# Side-chain recognition between a minibinder and a Nocardia anti-sigma factor

The target is an anti-sigma factor from Nocardia, or possibly one domain of it. Anti-sigma factors regulate bacterial transcription by restraining sigma factors.

Target sequence: MGKGENVFPSSSTRTNTIGVRVPAVYEQLIMLRALAETVALIADFGIDEVADIRLALDEVATALLQDAVPGSELDCAFSYDETTMDITVSAVTVSETGPDQRSFGWHIVSTLTDSVSTSTGPRDATAGGHPTVVQFRWSRGGADA

Starting minibinder, 63 residues: SKKPLLIAIMFREHLWGKASKARARRIIRRFFEKNNDDGLTKEEIEELVDIADDYVEKQMAKQ

Structure prediction before any mutation:
């Protein structure tokens, strides 16, 4: 294994991964919401948590779509095991600013999740914009508040 | 202080059409529980949620 670090280290249980790549258009939010709900149900989250996961994904995807390069795609990946749900949404954005972390949408994501982070890289001439990633995570029983 | 009430109202407005009334109220409650710089009690948070919910529902009903 190289010296690069995974964002989330491997656990002793197997991690299930599923992802989708869709056009970066608002019409595709229905697909992402449905997948998020389905994955969360398969991962055995409770009804309130499933709703939280779906809403957080919707807010993140909406924020990225507001700045998405026309004709680009969203890449949405779910990684989960018995205790965690980890979601990554990637876009190619027009600006380098990333999601507005002062927005109520961002505050909703931060409120609903155990953690959220974002990064935006330098302009990629091939992609026609800035690679932007948002990662957010839930831990079952990890929200001990 | 009027700052927490304004925040609660803006949250409720943002969630209009995105979440059910019950879920929106729960989200706002959780926000203040996690971000409680003002030292609000649980009773005070519930009061804020109630006032914001009532205000926004009345405003949306006029439209």
């Amino acid at each position: 294994m190289g010296k690069g670090e995974n964002v989330f280290p491997s656990s002793s249980t197997r991690t299930n991964t599923i992802g989708v790549r869709v056009p970066a258009v608002y019409e595709q939010l229905i697909m992402l919401r449905a997948l998020a709900e389905t994955v969360a149900l398969i991962a055995d989250f409770g009804i309130d948590e499933v709703a939280d996961i779906r809403l957080a994904l919707d807010e993140v995807a909406t924020a990225l779509l507001q700045d998405a390069v026309p004709g680009s795609e969203l890449d949405c990946a779910f990684s989960y095991d018995e205790t965690t749900m980890d979601i990554t949404v990637s876009a190619v954005t027009v600006s380098e600013t990333g999601p507005d972390q002062r927005s109520f949408g961002w505050h909703i994501v931060s409120t609903l999740t155990d953690s959220v982070s974002t990064s935006t890289g330098p302009r990629d001439a091939t992609a026609g914009g800035h690679p932007t990633v948002v990662q957010f995570r839930w831990s079952r029983g990890g929200a001990d508040a | 202080s009027k700052k927490p009430l304004l925040i609660a109202i803006m949250f409720r407005e943002h969630l209009w059409g995105k979440a059910s009334k019950a879920r929106a109220r729960r989200i706002i409650r959780r926000f203040f529980e996690k971000n409680n710089d003002d030292g609000l009690t649980k009773e005070e948070i519930e009061e804020l949620v109630d006032i914001a919910d009532d205000y926004v529902e009345k405003q949306m009903a006029k439209q």

The target's site is mostly helical. One stretch carries acidic Asp48, Asp52 and Glu59 alongside Ala51 and Leu55. Another presents hydrophobic Phe104, Ile108 and Leu112 beside His107 and Thr111. The binder meets them with its first two helices and the connecting loop.

All structures here are computed, and every statement about binding is a prediction from a modeled interface, not a measurement. Each design is compared with the parent sequence, meaning the best binder so far, and swaps carry forward only when they improve on it.

## 1. F11Y

F11Y adds a hydroxyl to Phe11, which projects from the binder's first helix against target Phe104, His107 and Ile108. The modeled complex suggests that this swap greatly loosens binding relative to the parent sequence. Tyrosine keeps the same neighbors, so the cost may lie in burying a polar group among largely nonpolar side chains.

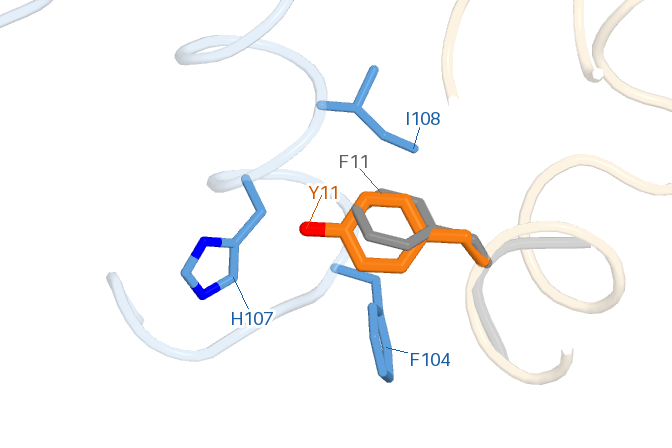
F11Y, with the old side chain in gray, the new one in orange, and target Phe104, His107 and Ile108 in blue. Each close-up shows one of several predicted models, with close polar atoms joined by dashes; a bond that most other predictions lack is treated as absent in the text.

## 2. I27L and K34M

Both swaps fall in the binder's second helix, where Ile27 rests against target Leu112 and Lys34 hydrogen-bonds to the target backbone at Thr111 and Thr113. Their predicted effect is to weaken binding severely. Neither new side chain can be placed reliably. Leucine branches differently and methionine cannot donate those hydrogen bonds, so either could be responsible.

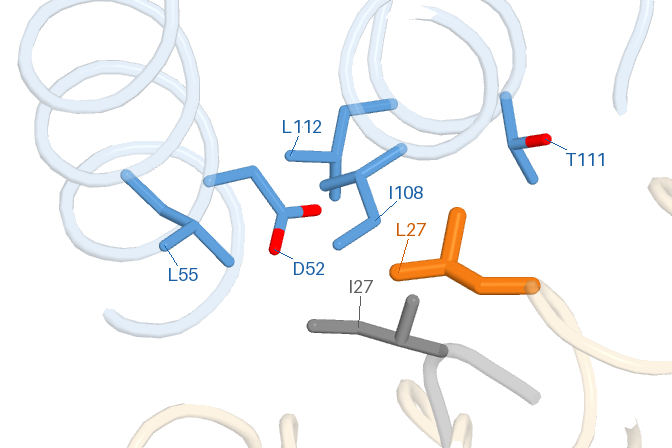
I27L beside target Asp52, Leu55, Ile108, Thr111 and Leu112.

## 3. M10V and R26H

This design replaces binder Met10, a first-helix neighbor of target Phe104, and binder Arg26, a second-helix salt-bridge partner of target Asp52. In the model, the pair renders the binder less potent at binding. Valine still touches Phe104, while histidine has no lasting partner. The lost charge pairing is a plausible cause, although the shorter valine may contribute.

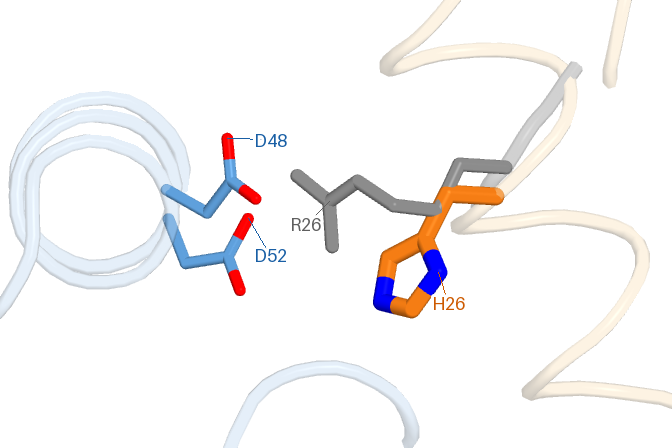
R26H near target Asp48 and Asp52.

## 4. M10L

M10L puts leucine where binder Met10 meets target Phe104. Modeling suggests that binding hardly changes from that of the parent sequence, which is retained. Leucine reaches the same ring and, being similar in size, probably covers it about as well.

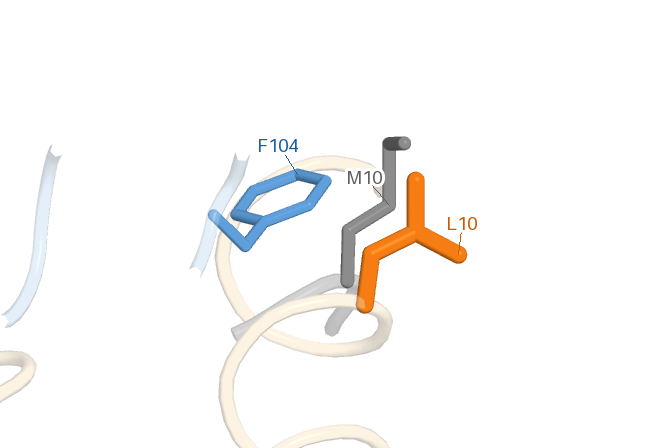
M10L next to target Phe104.

## 5. F11W

F11W enlarges the binder ring that lies against target Phe104, His107 and Ile108. What this does to predicted binding is weaken it sharply. Tryptophan keeps those contacts and extends to target Thr111. Touching more of a surface need not mean fitting it, and the indole may be too bulky for the helices to settle together.

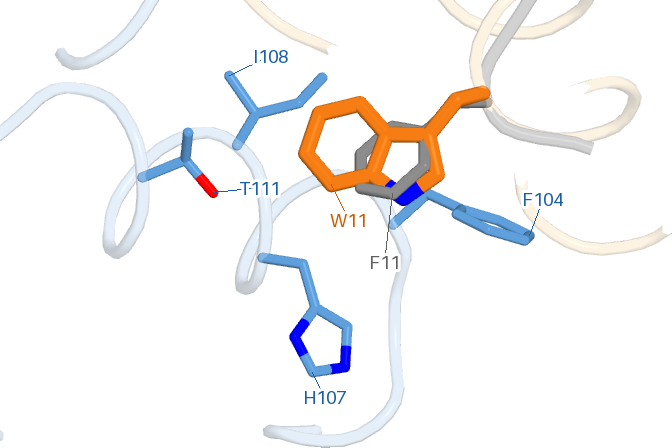
F11W among target Phe104, His107, Ile108 and Thr111.

## 6. I27H

I27H exchanges binder Ile27, which leans on target Leu112, for histidine. The swap is expected to make the binder far less potent at binding. No dependable arrangement emerges, but a flat, polar imidazole is probably a poor substitute for a branched hydrocarbon beside leucine.

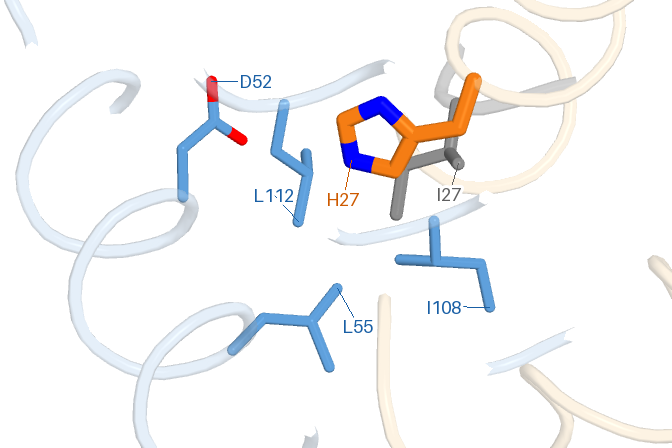
I27H with target Asp52, Leu55, Ile108 and Leu112.

## 7. R23W

R23W replaces Arg23 of the binder's second helix, which touches target Ala51. The computed complex points to much looser binding than with the parent sequence. Tryptophan spreads across target Asp48, Ala51 and Asp52. A large neutral ring likely screens those carboxylates from water while removing a positive charge that suited them.

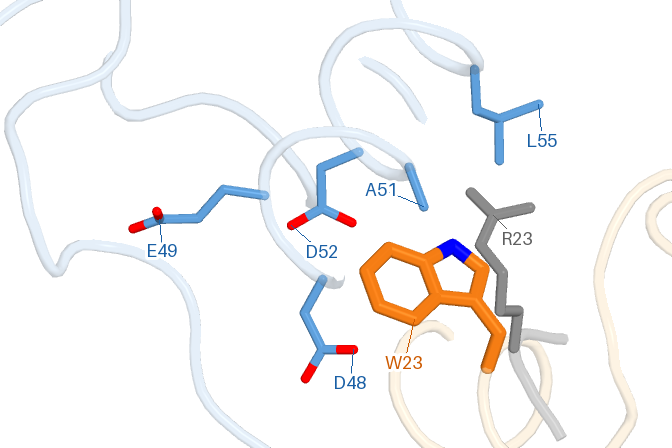
R23W beside target Asp48, Glu49, Ala51, Asp52 and Leu55.

## 8. K18Y

K18Y alters the binder's loop, where Lys18 forms a salt bridge with target Glu59. Its computed effect is to weaken binding greatly. Where the tyrosine sits is uncertain, but it cannot offer a positive charge, so losing the ion pair is a reasonable explanation.

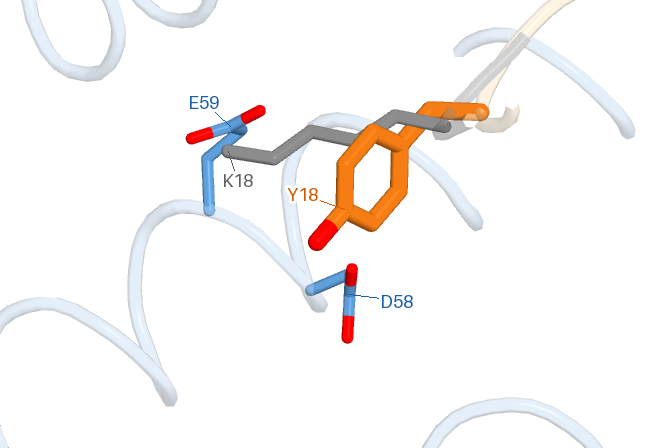
K18Y near target Asp58 and Glu59.

## 9. F11N

F11N substitutes a small amide for the binder ring contacting target Phe104, His107 and Ile108. By prediction, this leaves the binder much less potent at binding. The model settles on no trustworthy placement. Asparagine probably provides too little nonpolar surface and is costly to remove from water.

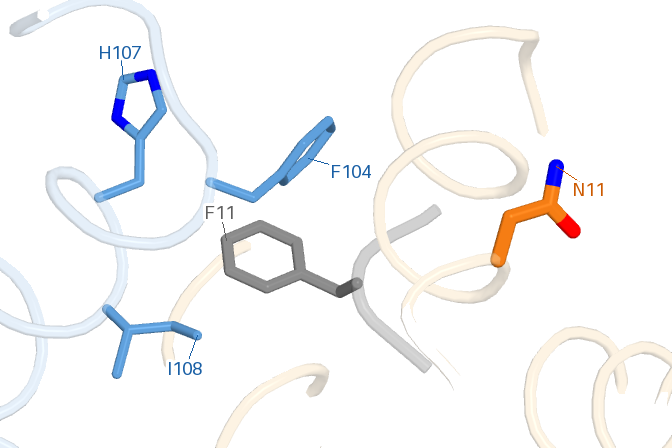
F11N, superimposed on the parent's pose, with target Phe104, His107 and Ile108.

## 10. F11P

F11P places proline at the same helical position, in place of the ring facing target Phe104, His107 and Ile108. The model suggests that binding loosens drastically compared with the parent sequence. The new contacts are unresolved. Proline lacks a backbone amide hydrogen, so it may distort the helix as well as give up packing.

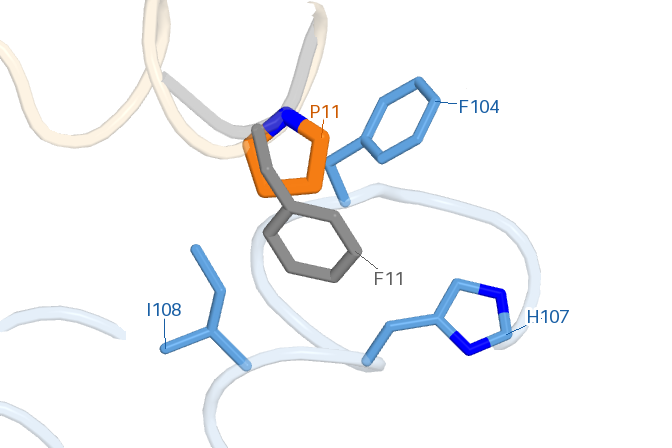
F11P with target Phe104, His107 and Ile108.

## 11. L15E

L15E introduces an acid at binder Leu15, a first-helix contact of target Ile108. The predicted consequence is much weaker binding. No reliable bound geometry is found. A carboxylate would likely suffer both from burial against isoleucine and from repulsion by nearby target Glu59.

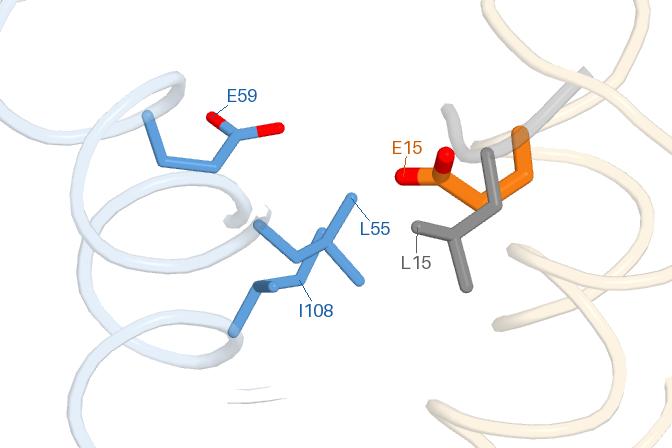
L15E beside target Leu55, Glu59 and Ile108.

## 12. V49I

V49I lengthens Val49, which lies in the binder's third helix without persistent target contact. As modeled, the swap renders the binder neither appreciably more nor less potent at binding, and it is not kept. Isoleucine likewise stays off the target, presumably leaving the interface undisturbed.

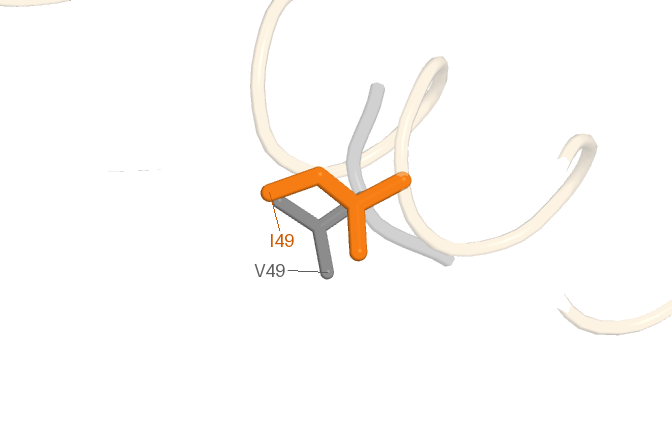
V49I, with no target residue near enough to be shown.

## 13. I7W

I7W puts tryptophan at Ile7 of the binder's first helix, which only grazes target Phe104. The modeled complex suggests that the swap tightens binding relative to the parent sequence. Trp7 lies against both Phe104 and His107 of the target, so the broad indole probably covers aromatic surface that isoleucine could scarcely reach. This design becomes the parent sequence.

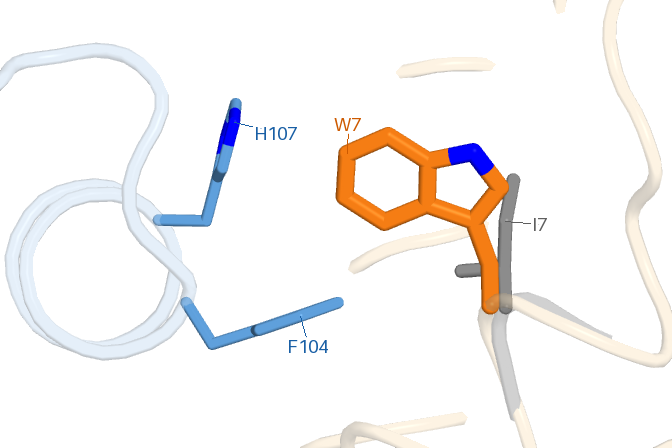
I7W beside target Phe104 and His107.

## 14. F11L

With Trp7 in place, F11L exchanges the binder ring touching target Phe104, His107 and Ile108 for leucine. What it does to predicted binding is strengthen it, and the swap joins the parent sequence.

Leu11 holds on to Phe104 and Ile108 but gives up His107, which binder Trp7 and Phe31 also contact. The position appears to prefer a nonpolar, helix-compatible side chain of moderate size, a description that excludes tyrosine, tryptophan, asparagine and proline. Leucine is tested only alongside Trp7, however, so its advantage may depend on that bulky neighbor.

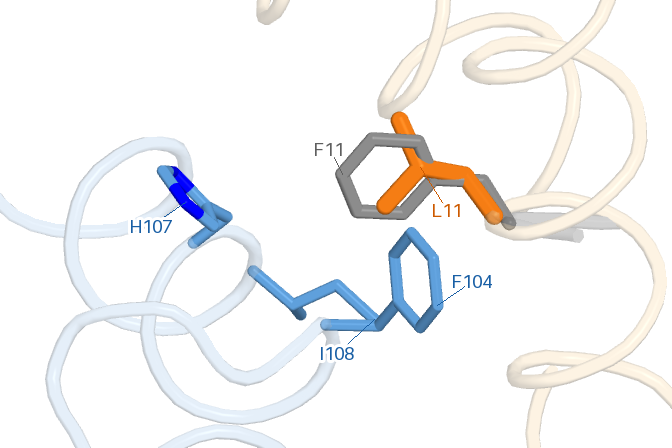
F11L among target Phe104, His107 and Ile108.

## 15. H14F

H14F replaces His14 in the binder's first helix, which hydrogen-bonds to target Glu59 and nestles against target Phe104, Gly105 and Ile108. The swap is predicted to make the binder far less potent at binding.

Phenylalanine touches target Leu55, Glu59, Phe104 and Ile108, but the hydrogen bond is gone. New contacts from binder Arg23, Arg30 and Phe31 do not compensate. Histidine probably suits this boundary because it can both cover nonpolar surface and satisfy a carboxylate.

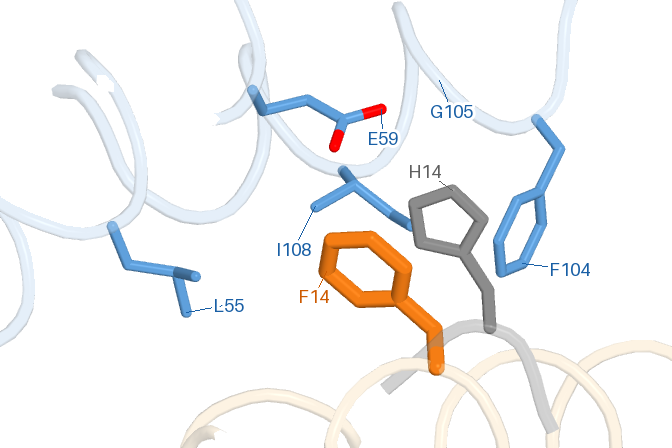
H14F with target Leu55, Glu59, Phe104, Gly105 and Ile108.

## 16. K18L and F31V

These swaps replace binder Lys18, paired with target Glu59, and binder Phe31, which reaches from the second helix to target His107. Modeling indicates far looser binding than with the parent sequence.

Leu18 only brushes Glu59, and Val31 meets target Thr111 instead of His107. Other contacts shift too: binder Ile27 moves from target Leu112 to Ile108, and binder Arg30 leaves target Thr111 for a salt bridge with Asp52. Losing the loop's charge would fit the K18Y result, but this design cannot separate that from losing the ring.

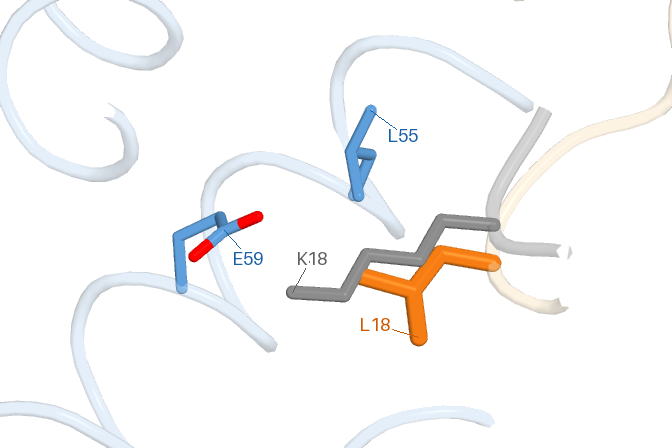
K18L near target Leu55 and Glu59.

## 17. M10K and R23Q

Here binder Met10, against target Phe104, becomes lysine. Binder Arg23, which in this parent touches target Ala51 and forms a salt bridge with Asp48, becomes glutamine. Their joint effect is to strengthen predicted binding, and both enter the parent sequence.

Lys10 still lies on Phe104, presumably through its hydrocarbon stem. Gln23 stays against Ala51 and trades the salt bridge for hydrogen bonds to the Ala51 backbone and to target Asp52. Binder Arg26 gains packing against target Asp48, as does binder Ile27 against target Ile108. The compact amide may let the second helix fit more closely, though neither swap can be credited alone.

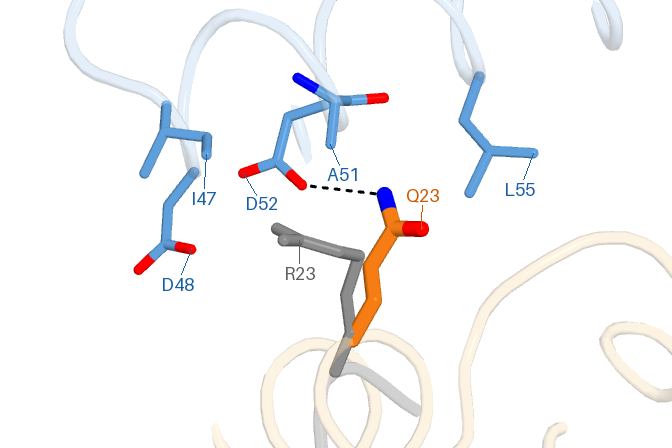
R23Q beside target Ile47, Asp48, Ala51, Asp52 and Leu55.

## 18. L15M and R26N

This design changes binder Leu15, which contacts target Ile108, and binder Arg26, now salt-bridged to target Asp48 and Asp52. In the model, the binder remains about equally potent at binding, so the parent sequence stands.

Met15 preserves the Ile108 contact, whereas Asn26 has no stable partner. Binder Arg30 also loses its packing against target Thr111, and binder Lys34 its bond to target Thr113. The contacts do not explain the even result; the salt bridges may contribute little, or methionine may offset their loss.

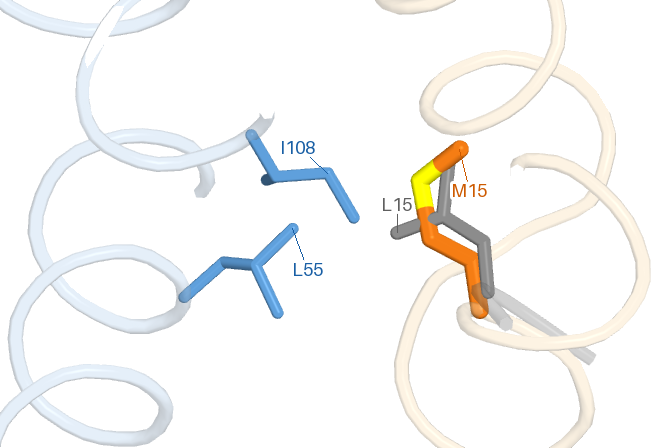
L15M with target Leu55 and Ile108.

## 19. K34A

K34A shortens binder Lys34, which hydrogen-bonds to the target backbone at Ser110, Thr111 and Thr113. The modeled complex suggests essentially unchanged binding, and the parent sequence keeps its lysine. Alanine makes no lasting contact. The lysine's bonds may barely repay the cost of ordering a flexible chain and displacing water. This hints that I27L was the costlier swap in design 2, although both the parent and the replacement differ here.

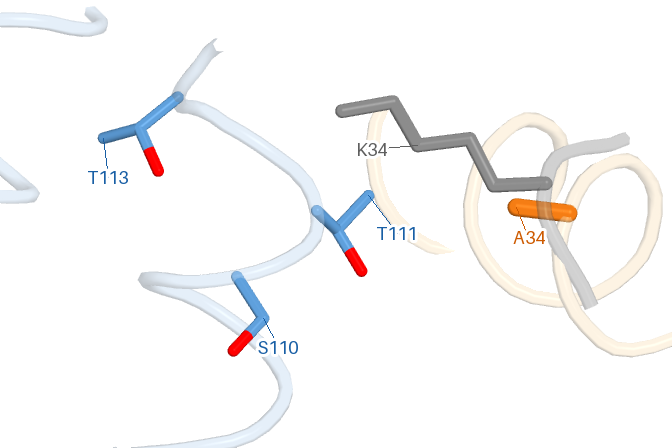
K34A near target Ser110, Thr111 and Thr113.

## The resulting binder

The best sequence is that of design 17, which carries I7W, M10K, F11L and R23Q. It is predicted to bind far more strongly than the starting minibinder, and its interface is modeled with confidence.

Final sequence: SKKPLLWAIKLREHLWGKASKAQARRIIRRFFEKNNDDGLTKEEIEELVDIADDYVEKQMAKQ

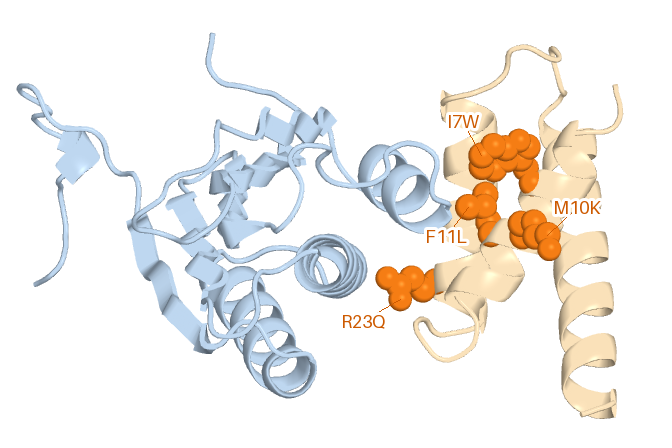
The whole final complex, with the target in pale blue, the binder in pale orange, and side chains that differ from the start as orange spheres.

## What this target wants from a binder

Over target Phe104, His107 and Ile108, the predictions favor hydrophobic side chains sized to their positions: a broad tryptophan at binder position 7 and, alongside it, leucine at 11. Position 15 suits leucine and possibly methionine, while position 10 accepts methionine, leucine or, together with Gln23, lysine. Isoleucine at 27 remains the favored partner for target Leu112. Phenylalanine at 31 is prudent to keep, though it is never changed alone.

Along the acidic stretch, the predictions favor hydrogen-bond donors and positive charge: binder His14 and Lys18 for target Glu59, and binder Gln23, tested only with Lys10, for target Ala51 and Asp52. Binder Lys34 appears dispensable, and the evidence for binder Arg26 is mixed.

They disfavor polar, oversized or helix-breaking residues at binder position 11, an acid at 15, histidine at 27, and hydrophobic rings at 14, 18 or 23, where the target's carboxylates appear to need suitable polar partners.